A tryptophan on a loop is the landmark of this site on a MaoC-like domain-containing protein from Actinomycetes. The site also takes in helical surfaces and the edge of a strand.

Target sequence: MTTTSPISVGTQLPAVARQPDATQLFIYSAAAWNAHRIHIHREQARAEGHRDLVVQGSLQGAWLADLAASWAGEHGRVRRVHFRNTGTAYVDEELTVSGEVTAVRMLPDGCTEAELALQVAGPDGVTAKGGATVVLPAGEQQ

Starting minibinder, 90 residues: DDFFFFLAYGLADLGDGDFYDFDLDNPEDYFVLIAEIEIARFLPNPELLRRFRRELAPRVRDFFRAAFDRYGDDFDEDEFDELMRDFDRR

Computed backbone of the complex, before any changes:
Amino acid sequence: MTTTSPISVGTQLPAVARQPDATQLFIYSAAAWNAHRIHIHREQARAEGHRDLVVQGSLQGAWLADLAASWAGEHGRVRRVHFRNTGTAYVDEELTVSGEVTAVRMLPDGCTEAELALQVAGPDGVTAKGGATVVLPAGEQQ
Amino acid sequence: DDFFFFLAYGLADLGDGDFYDFDLDNPEDYFVLIAEIEIARFLPNPELLRRFRRELAPRVRDFFRAAFDRYGDDFDEDEFDELMRDFDRR
Repeated sequence: MTTTSPISVGTQLPAVARQPDATQLFIYSAAAWNAHRIHIHREQARAEGHRDLVVQGSLQGAWLADLAASWAGEHGRVRRVHFRNTGTAYVDEELTVSGEVTAVRMLPDGCTEAELALQVAGPDGVTAKGGATVVLPAGEQQ
Repeated sequence: DDFFFFLAYGLADLGDGDFYDFDLDNPEDYFVLIAEIEIARFLPNPELLRRFRRELAPRVRDFFRAAFDRYGDDFDEDEFDELMRDFDRR
């Protein structure tokens, strides 16, 4: 998603809803080579104290990276993405991926560098928190 | 369409760690993050189950066996067969 206004501290990125089902988590585990049973085996997840299958931390990171990349647009560039899990996200629950511009500066070449705060939140609160650095072309509003 | 290519190579060195930091000027970080974005974009695709059954399921056992070996877990063939049976019912 791109912005059509000047970039400033406080600019909100368009939020995205995600609601992965068990099939998506299973396929993601195969794609990511993450065989931890809490993501794919309900009985084991519950035996370990979770109410249902746990959404992978790296999948949430991929959603954060995708939000930043989509915001940067065709002519922007993501330089850095970082995140950590701060809570547990569960299968079949609606999760909101969102972000906010926290810093803006002009680079020597005239491009604009923006720092983003990013998060995933579910019904119990924030489950992943991180940020990104995005470089936007000089003079573009998005 | 690189989704099935990424499955074939086993892209994640991420594991279940709680902290990640990607520098996209680093080619390894760039490749991993782009692959993750592509996977995340395709997961909600309604066609995924159909393609999974035809193109990916024959190889998923080998990927999970290799992943279990990488993390030091014993591979449980009966448990894995039960998981695959559950997905075949969809």

All structures and changes in binding here are computed, not measured. Each trial is compared with the parent, the best design so far, and its mutations carry forward only if predicted binding improves.

As a result of p.Leu43Asn + p.Phe52Lys, predicted affinity decreases. Binder Leu43 nestles among target Gln24, Ile27, Tyr28 and Leu59, while binder Phe52 covers target Phe26 and Ile27. Neither polar replacement keeps a lasting contact. Lost hydrophobic burial is the likely cost, though it cannot be divided between the mutations.

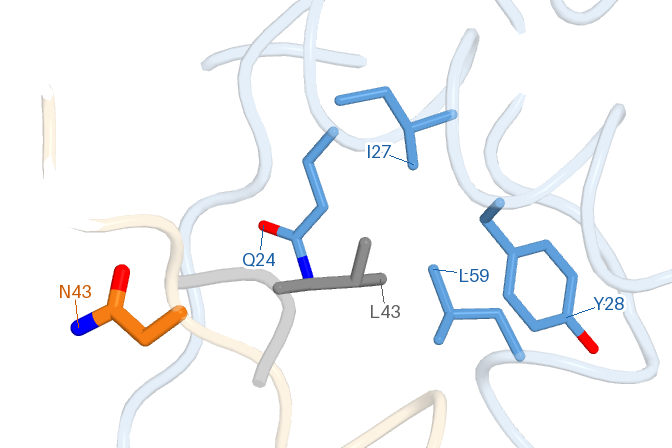
Binder p.Leu43Asn, with the old side chain in gray, the new in orange, and target Gln24, Ile27, Tyr28 and Leu59 in blue. Throughout, dashed lines are the polar contacts of just the one model drawn; a bond that most other predictions lack is treated as absent in the text.

The binder is changed by p.Gly15Asp, with no net effect on predicted binding. The loop glycine only grazes target Asn34, and the aspartate finds no stable partner, so there seems little to lose.

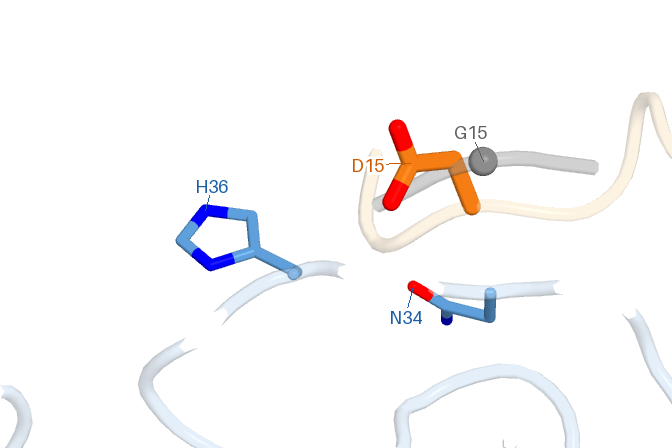
Binder p.Gly15Asp with target Asn34 and His36.

In comparison to the parent, the binder carrying p.Asp18Val shows no change in predicted affinity. Both residues merely brush target Phe83, Arg84 and Asn85, suggesting that the charge contributes little.

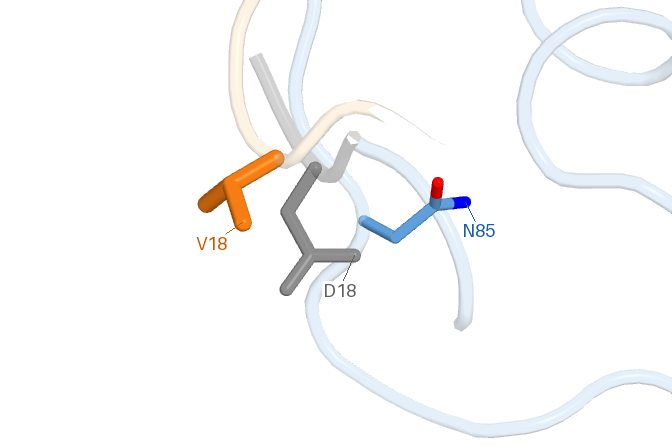
Binder p.Asp18Val with target Asn85.

With p.Leu24Lys + p.Phe63Ile, computed affinity holds. Binder Lys24 gives up contact with target Val78 but keeps the backbone hydrogen bond to Arg79, which needs no particular side chain. Binder Ile63 still meets target Trp33 and adds Ala30.

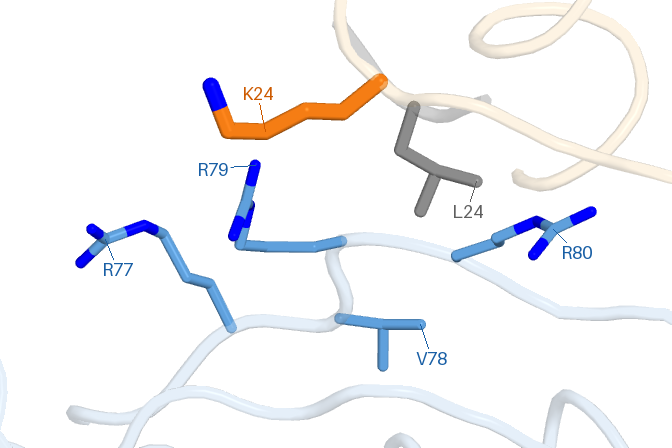
Binder p.Leu24Lys with target Arg77, Val78, Arg79 and Arg80.

The binder is changed by p.Asp25Glu + p.Ile37Tyr, and a large predicted impairment follows. Binder Glu25 moves a salt bridge from target Arg77 to Arg79. Binder Tyr37 keeps the isoleucine's contacts with target Ala65 and Asp66, reaches Ala69 and hydrogen-bonds to Asp66, but binder Arg41 loses its packing and salt bridge with that aspartate. The bulky ring may displace the arginine, although the trial does not isolate it.

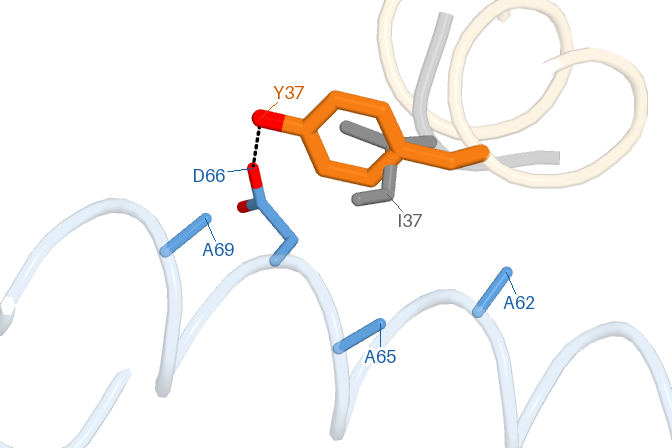
Binder p.Ile37Tyr with target Ala62, Ala65, Asp66 and Ala69.

Compared with the parent, the binder carrying p.Ile39Ala + p.Leu43Trp shows a loss of predicted affinity. Binder Ala39 keeps target Tyr28 but no longer reaches Ala31. Binder Trp43 retains target Gln24 and Ile27 while trading Tyr28 and Leu59 for Asp21 and Thr23, more polar neighbours that probably suit a large ring less well. Either mutation could be responsible.

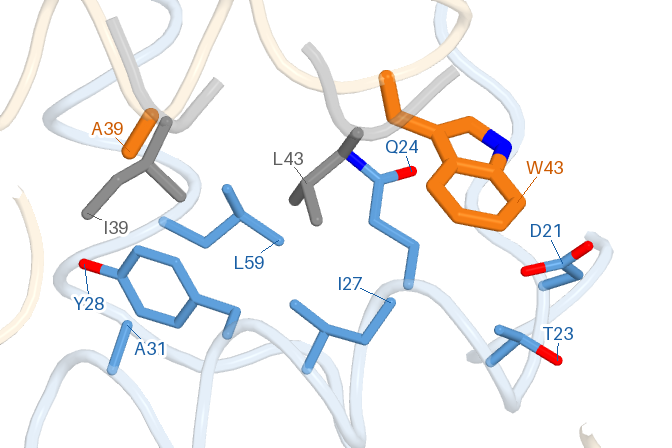
Binder p.Ile39Ala + p.Leu43Trp with target Asp21, Thr23, Gln24, Ile27, Tyr28, Ala31 and Leu59.

After p.Phe87Met, predicted affinity holds. Methionine lies against target Thr23 and Phe26 as phenylalanine does, so a nonpolar chain appears sufficient without a ring.

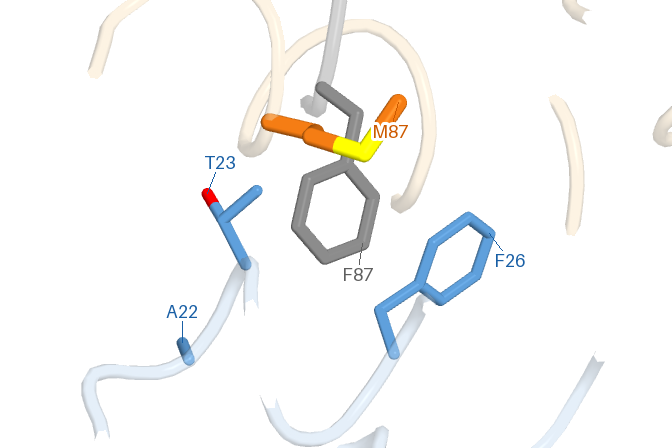
Binder p.Phe87Met with target Ala22, Thr23 and Phe26.

Changing the binder by p.Leu43Met impairs modelled binding. Methionine keeps target Gln24, Tyr28 and Leu59 but loses Ile27. Since this lone mutation preserves hydrophobicity, leucine's branched shape probably matters too.

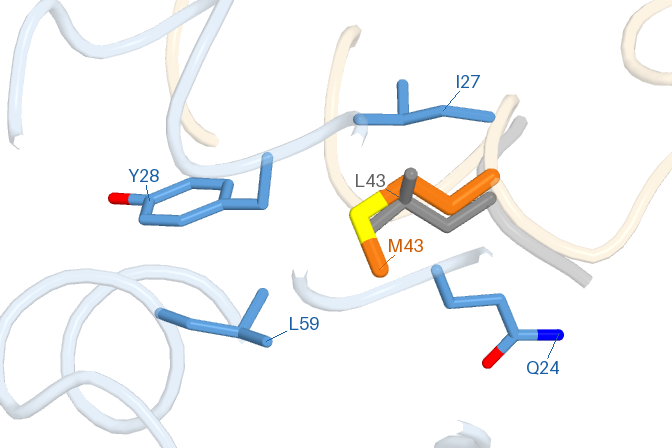
Binder p.Leu43Met with target Gln24, Ile27, Tyr28 and Leu59.

Relative to the parent, the binder carrying p.Asp16Ser + p.Phe22Thr loses predicted affinity. Binder Asp16 hydrogen-bonds to target Asn34 and His39, and serine holds neither. Binder Thr22 preserves the backbone pairing with target Val81. The missing bonds are a plausible cause, but removing the phenyl ring may also count.

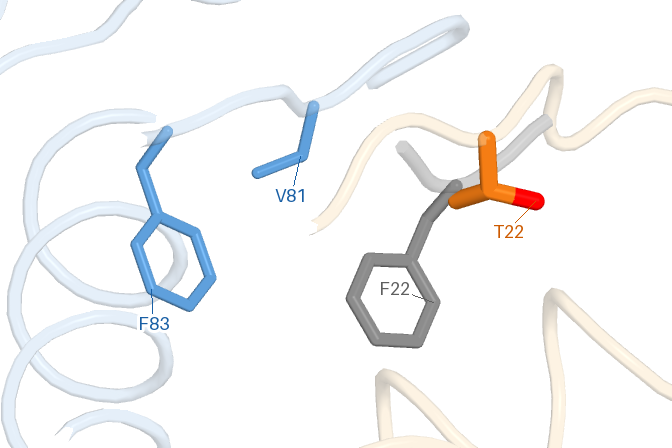
Binder p.Phe22Thr with target Val81 and Phe83.

With p.Pro44Thr + p.Phe87Tyr, expected affinity stays level. Binder position 44 remains at the fringe, near target Arg18. Binder Tyr87 adds target Ile27 to Thr23 and Phe26, and the backbone of binder Leu43 bonds to target Gln24, but contacts from binder Leu49 and Phe52 fall away.

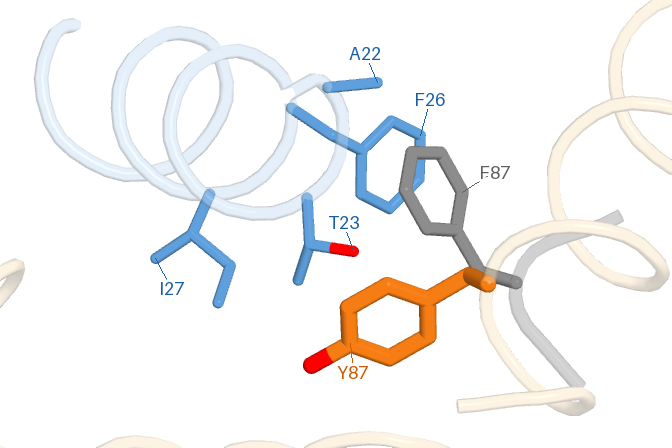
Binder p.Phe87Tyr with target Ala22, Thr23, Phe26 and Ile27.

The binder is changed by p.Ala66Gln, and no net effect on binding is predicted. Alanine rests against target Trp33, whereas glutamine only skims it, so this small contact appears dispensable.

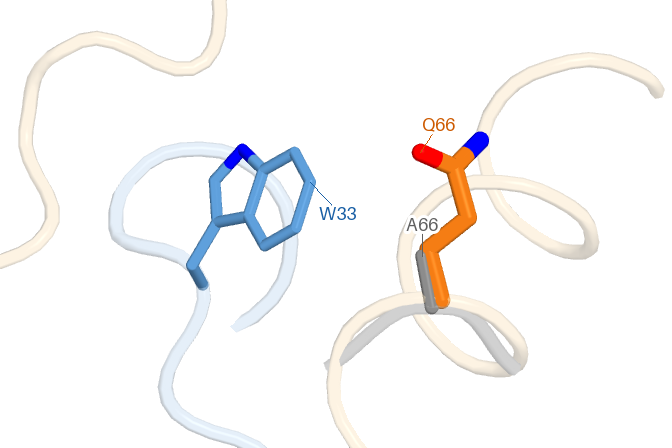
Binder p.Ala66Gln with target Trp33.

Against the parent, the binder carrying p.Asp73Asn shows unchanged computed affinity. Neither residue does more than graze target Arg37, which may be why removing the charge is tolerated.

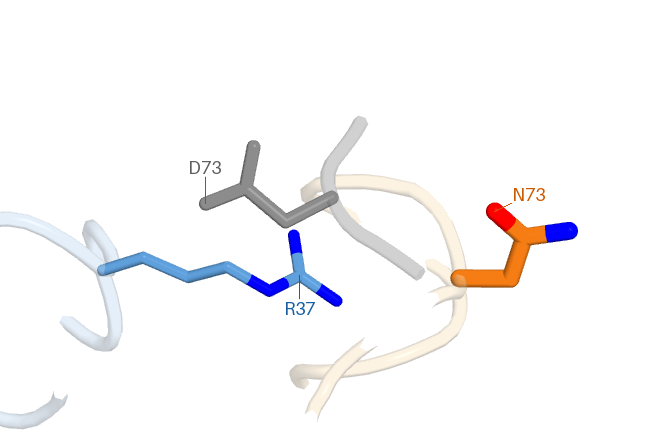
Binder p.Asp73Asn with target Arg37, the old binder overlaid on the new pose.

Following p.Asp73Gln + p.Asp74Glu, predicted affinity holds. Binder Gln73 stays peripheral, now brushing target Ala35 and His36 as well as Arg37. Binder Glu74 keeps the aspartate's backbone hydrogen bond to target Arg37.

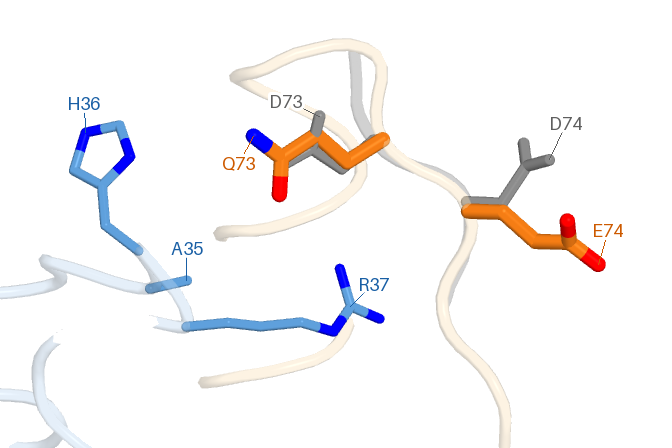
Binder p.Asp73Gln + p.Asp74Glu with target Ala35, His36 and Arg37.

The binder is changed by p.Leu43Pro. What follows is impaired predicted binding. The leucine's contacts with target Gln24, Ile27, Tyr28 and Leu59 all lapse, presumably because proline's short side chain, tied back to its own backbone, cannot reach into the patch.

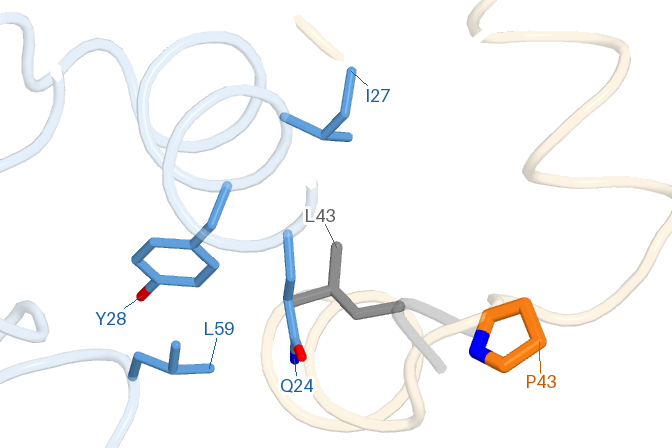
Binder p.Leu43Pro with target Gln24, Ile27, Tyr28 and Leu59.

In comparison to the parent, the binder carrying p.Phe19Ile + p.Asp76Asn shows no change in modelled affinity. Binder Ile19 takes over the ring's contact with target Arg84, and binder position 76 has no lasting partner before or after.

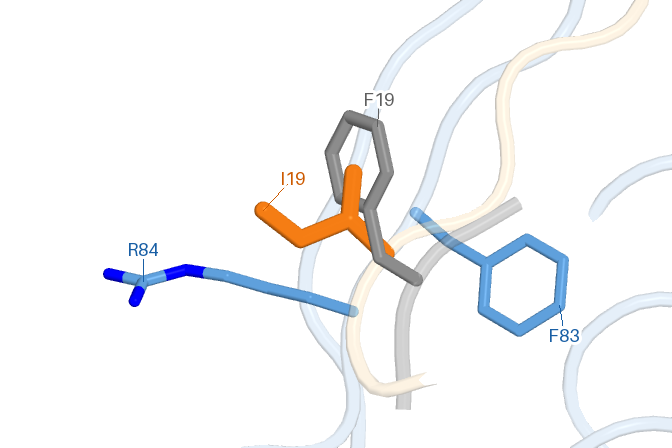
Binder p.Phe19Ile with target Phe83 and Arg84.

As a result of p.Ile37Gln + p.Ala66Asp, predicted affinity decreases sharply. Binder Gln37 keeps target Ala65, but both it and binder Arg41 stop packing against target Asp66. The binder's own new Asp66 loses target Trp33. Since glutamine is tolerated at binder position 66, suspicion falls on the loss of Ile37, though a charge beside the tryptophan could also hurt.

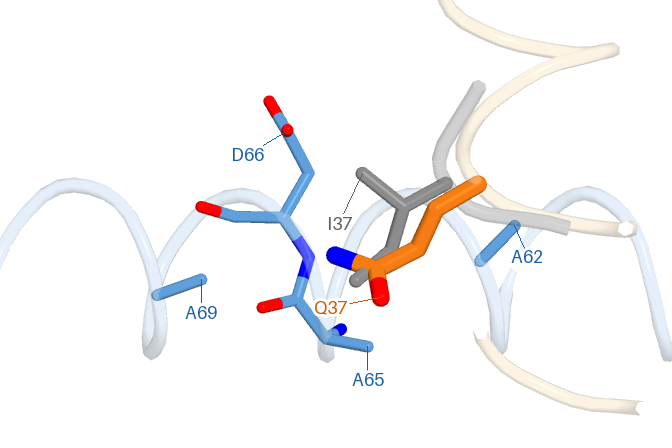
Binder p.Ile37Gln with target Ala62, Ala65, Asp66 and Ala69.

Changing the binder by p.Phe68Leu enhances predicted binding, and this design becomes the parent. Phenylalanine touches target Ala35 while leucine has no stable contact, so the local contacts do not explain the gain. The pose shifts, however: binder Leu11 meets target Ala32, binder Glu36 meets target Ala62, and the backbone of binder Ala40 bonds to target Arg18, while some other contacts lapse. The benefit may come from this reseating.

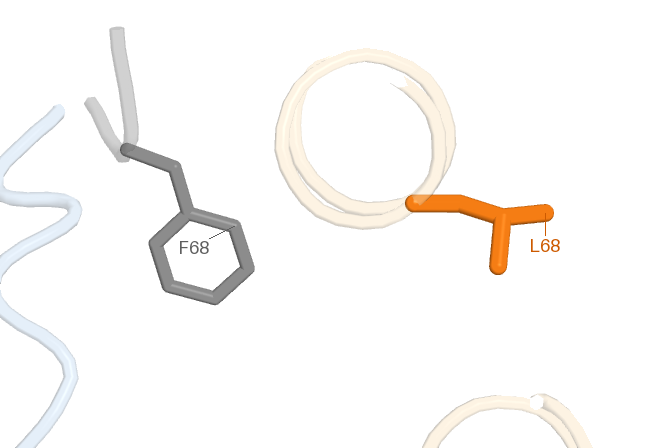
Binder p.Phe68Leu, the old binder overlaid on the new pose, with no target residue near enough to draw.

Compared with this parent, the binder carrying p.Tyr20Glu + p.Glu79Pro shows a loss of predicted affinity. Binder Glu20 keeps both backbone pairing and packing with target Phe83. Binder Pro79 exchanges a hydrogen bond to the backbone of target Arg42 for contact with Phe26, and nearby binder Phe80, Leu83 and Asp86 lose contacts. Proline may distort their helix, although its effect is not isolated.

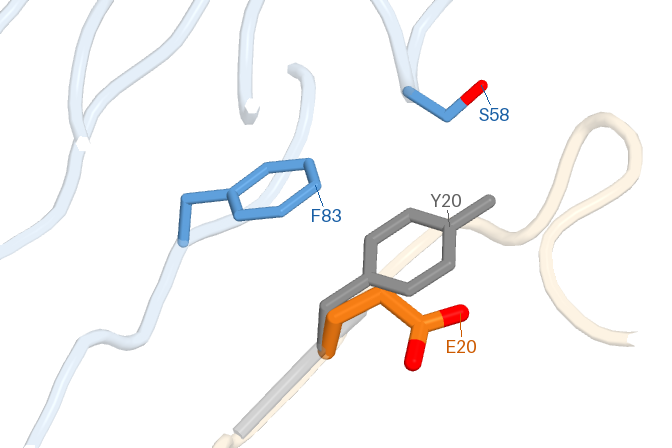
Binder p.Tyr20Glu with target Ser58 and Phe83.

As a result of p.Tyr20His + p.Ile39Val, predicted affinity increases, and both mutations are kept. Binder His20 preserves the pairing and packing with target Phe83, and binder Val39 still meets target Tyr28. Elsewhere, binder Phe75 gains target Ile40, while binder Asp18 loses a backbone bond to target Asn85. These contacts do not clearly explain the gain, and neither mutation can be credited alone.

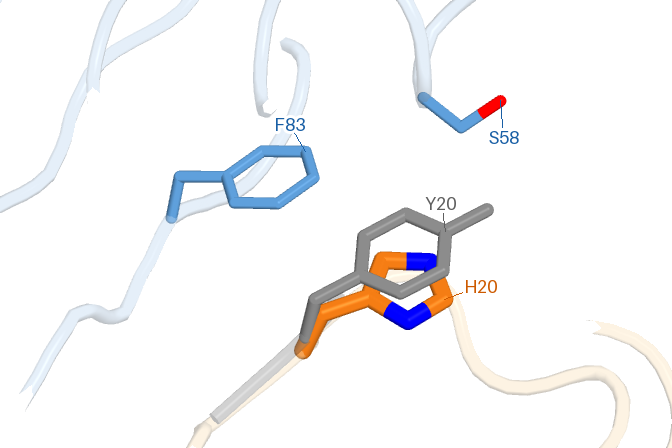
Binder p.Tyr20His with target Ser58 and Phe83.

The best design overall carries p.Tyr20His + p.Ile39Val + p.Phe68Leu. It is predicted to bind far better than the starting design, with a confidently modelled interface.

Final sequence: DDFFFFLAYGLADLGDGDFHDFDLDNPEDYFVLIAEIEVARFLPNPELLRRFRRELAPRVRDFFRAALDRYGDDFDEDEFDELMRDFDRR

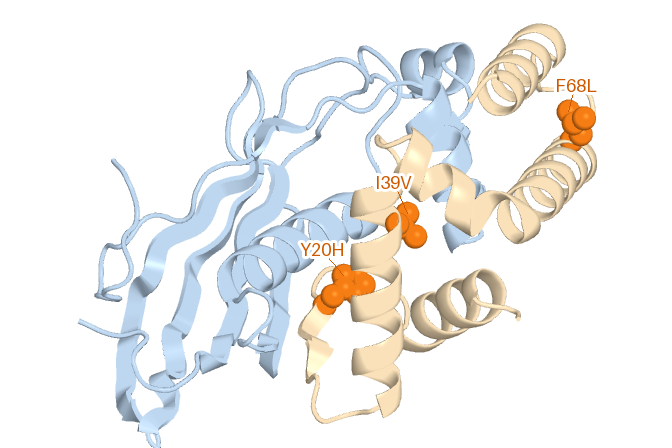
The final complex, with the target in pale blue, the binder in pale orange and the side chains that differ from the start as orange spheres.

The predictions favor a binder that pairs its backbone with the target's strand edge and covers the neighbouring helices with well-fitted nonpolar side chains. Binder positions 20, 22 and 24 pair with target Phe83, Val81 and Arg79. Binder Phe63 and Ala66 meet the landmark, target Trp33, and binder Val60, Phe64, Leu83 and Met84 gather around target Phe26.

The clearest preference is for leucine at binder position 43, spanning target Gln24, Ile27, Tyr28 and Leu59. Methionine and proline each lower predicted affinity, as do pairs containing asparagine or tryptophan there. Leucine is also favored over phenylalanine at binder position 68. On the evidence of paired mutations, the predictions favor compact, nonpolar binder Ile37, with binder Arg41 bridging to target Asp66, as well as the binder pairs His20 with Val39 and Asp16 with Phe22. With the same caution, they argue against tyrosine or glutamine at binder position 37 and proline in the helix at 79. Binder positions 15, 18, 73 and 87 accept the replacements tried, with no predicted gain.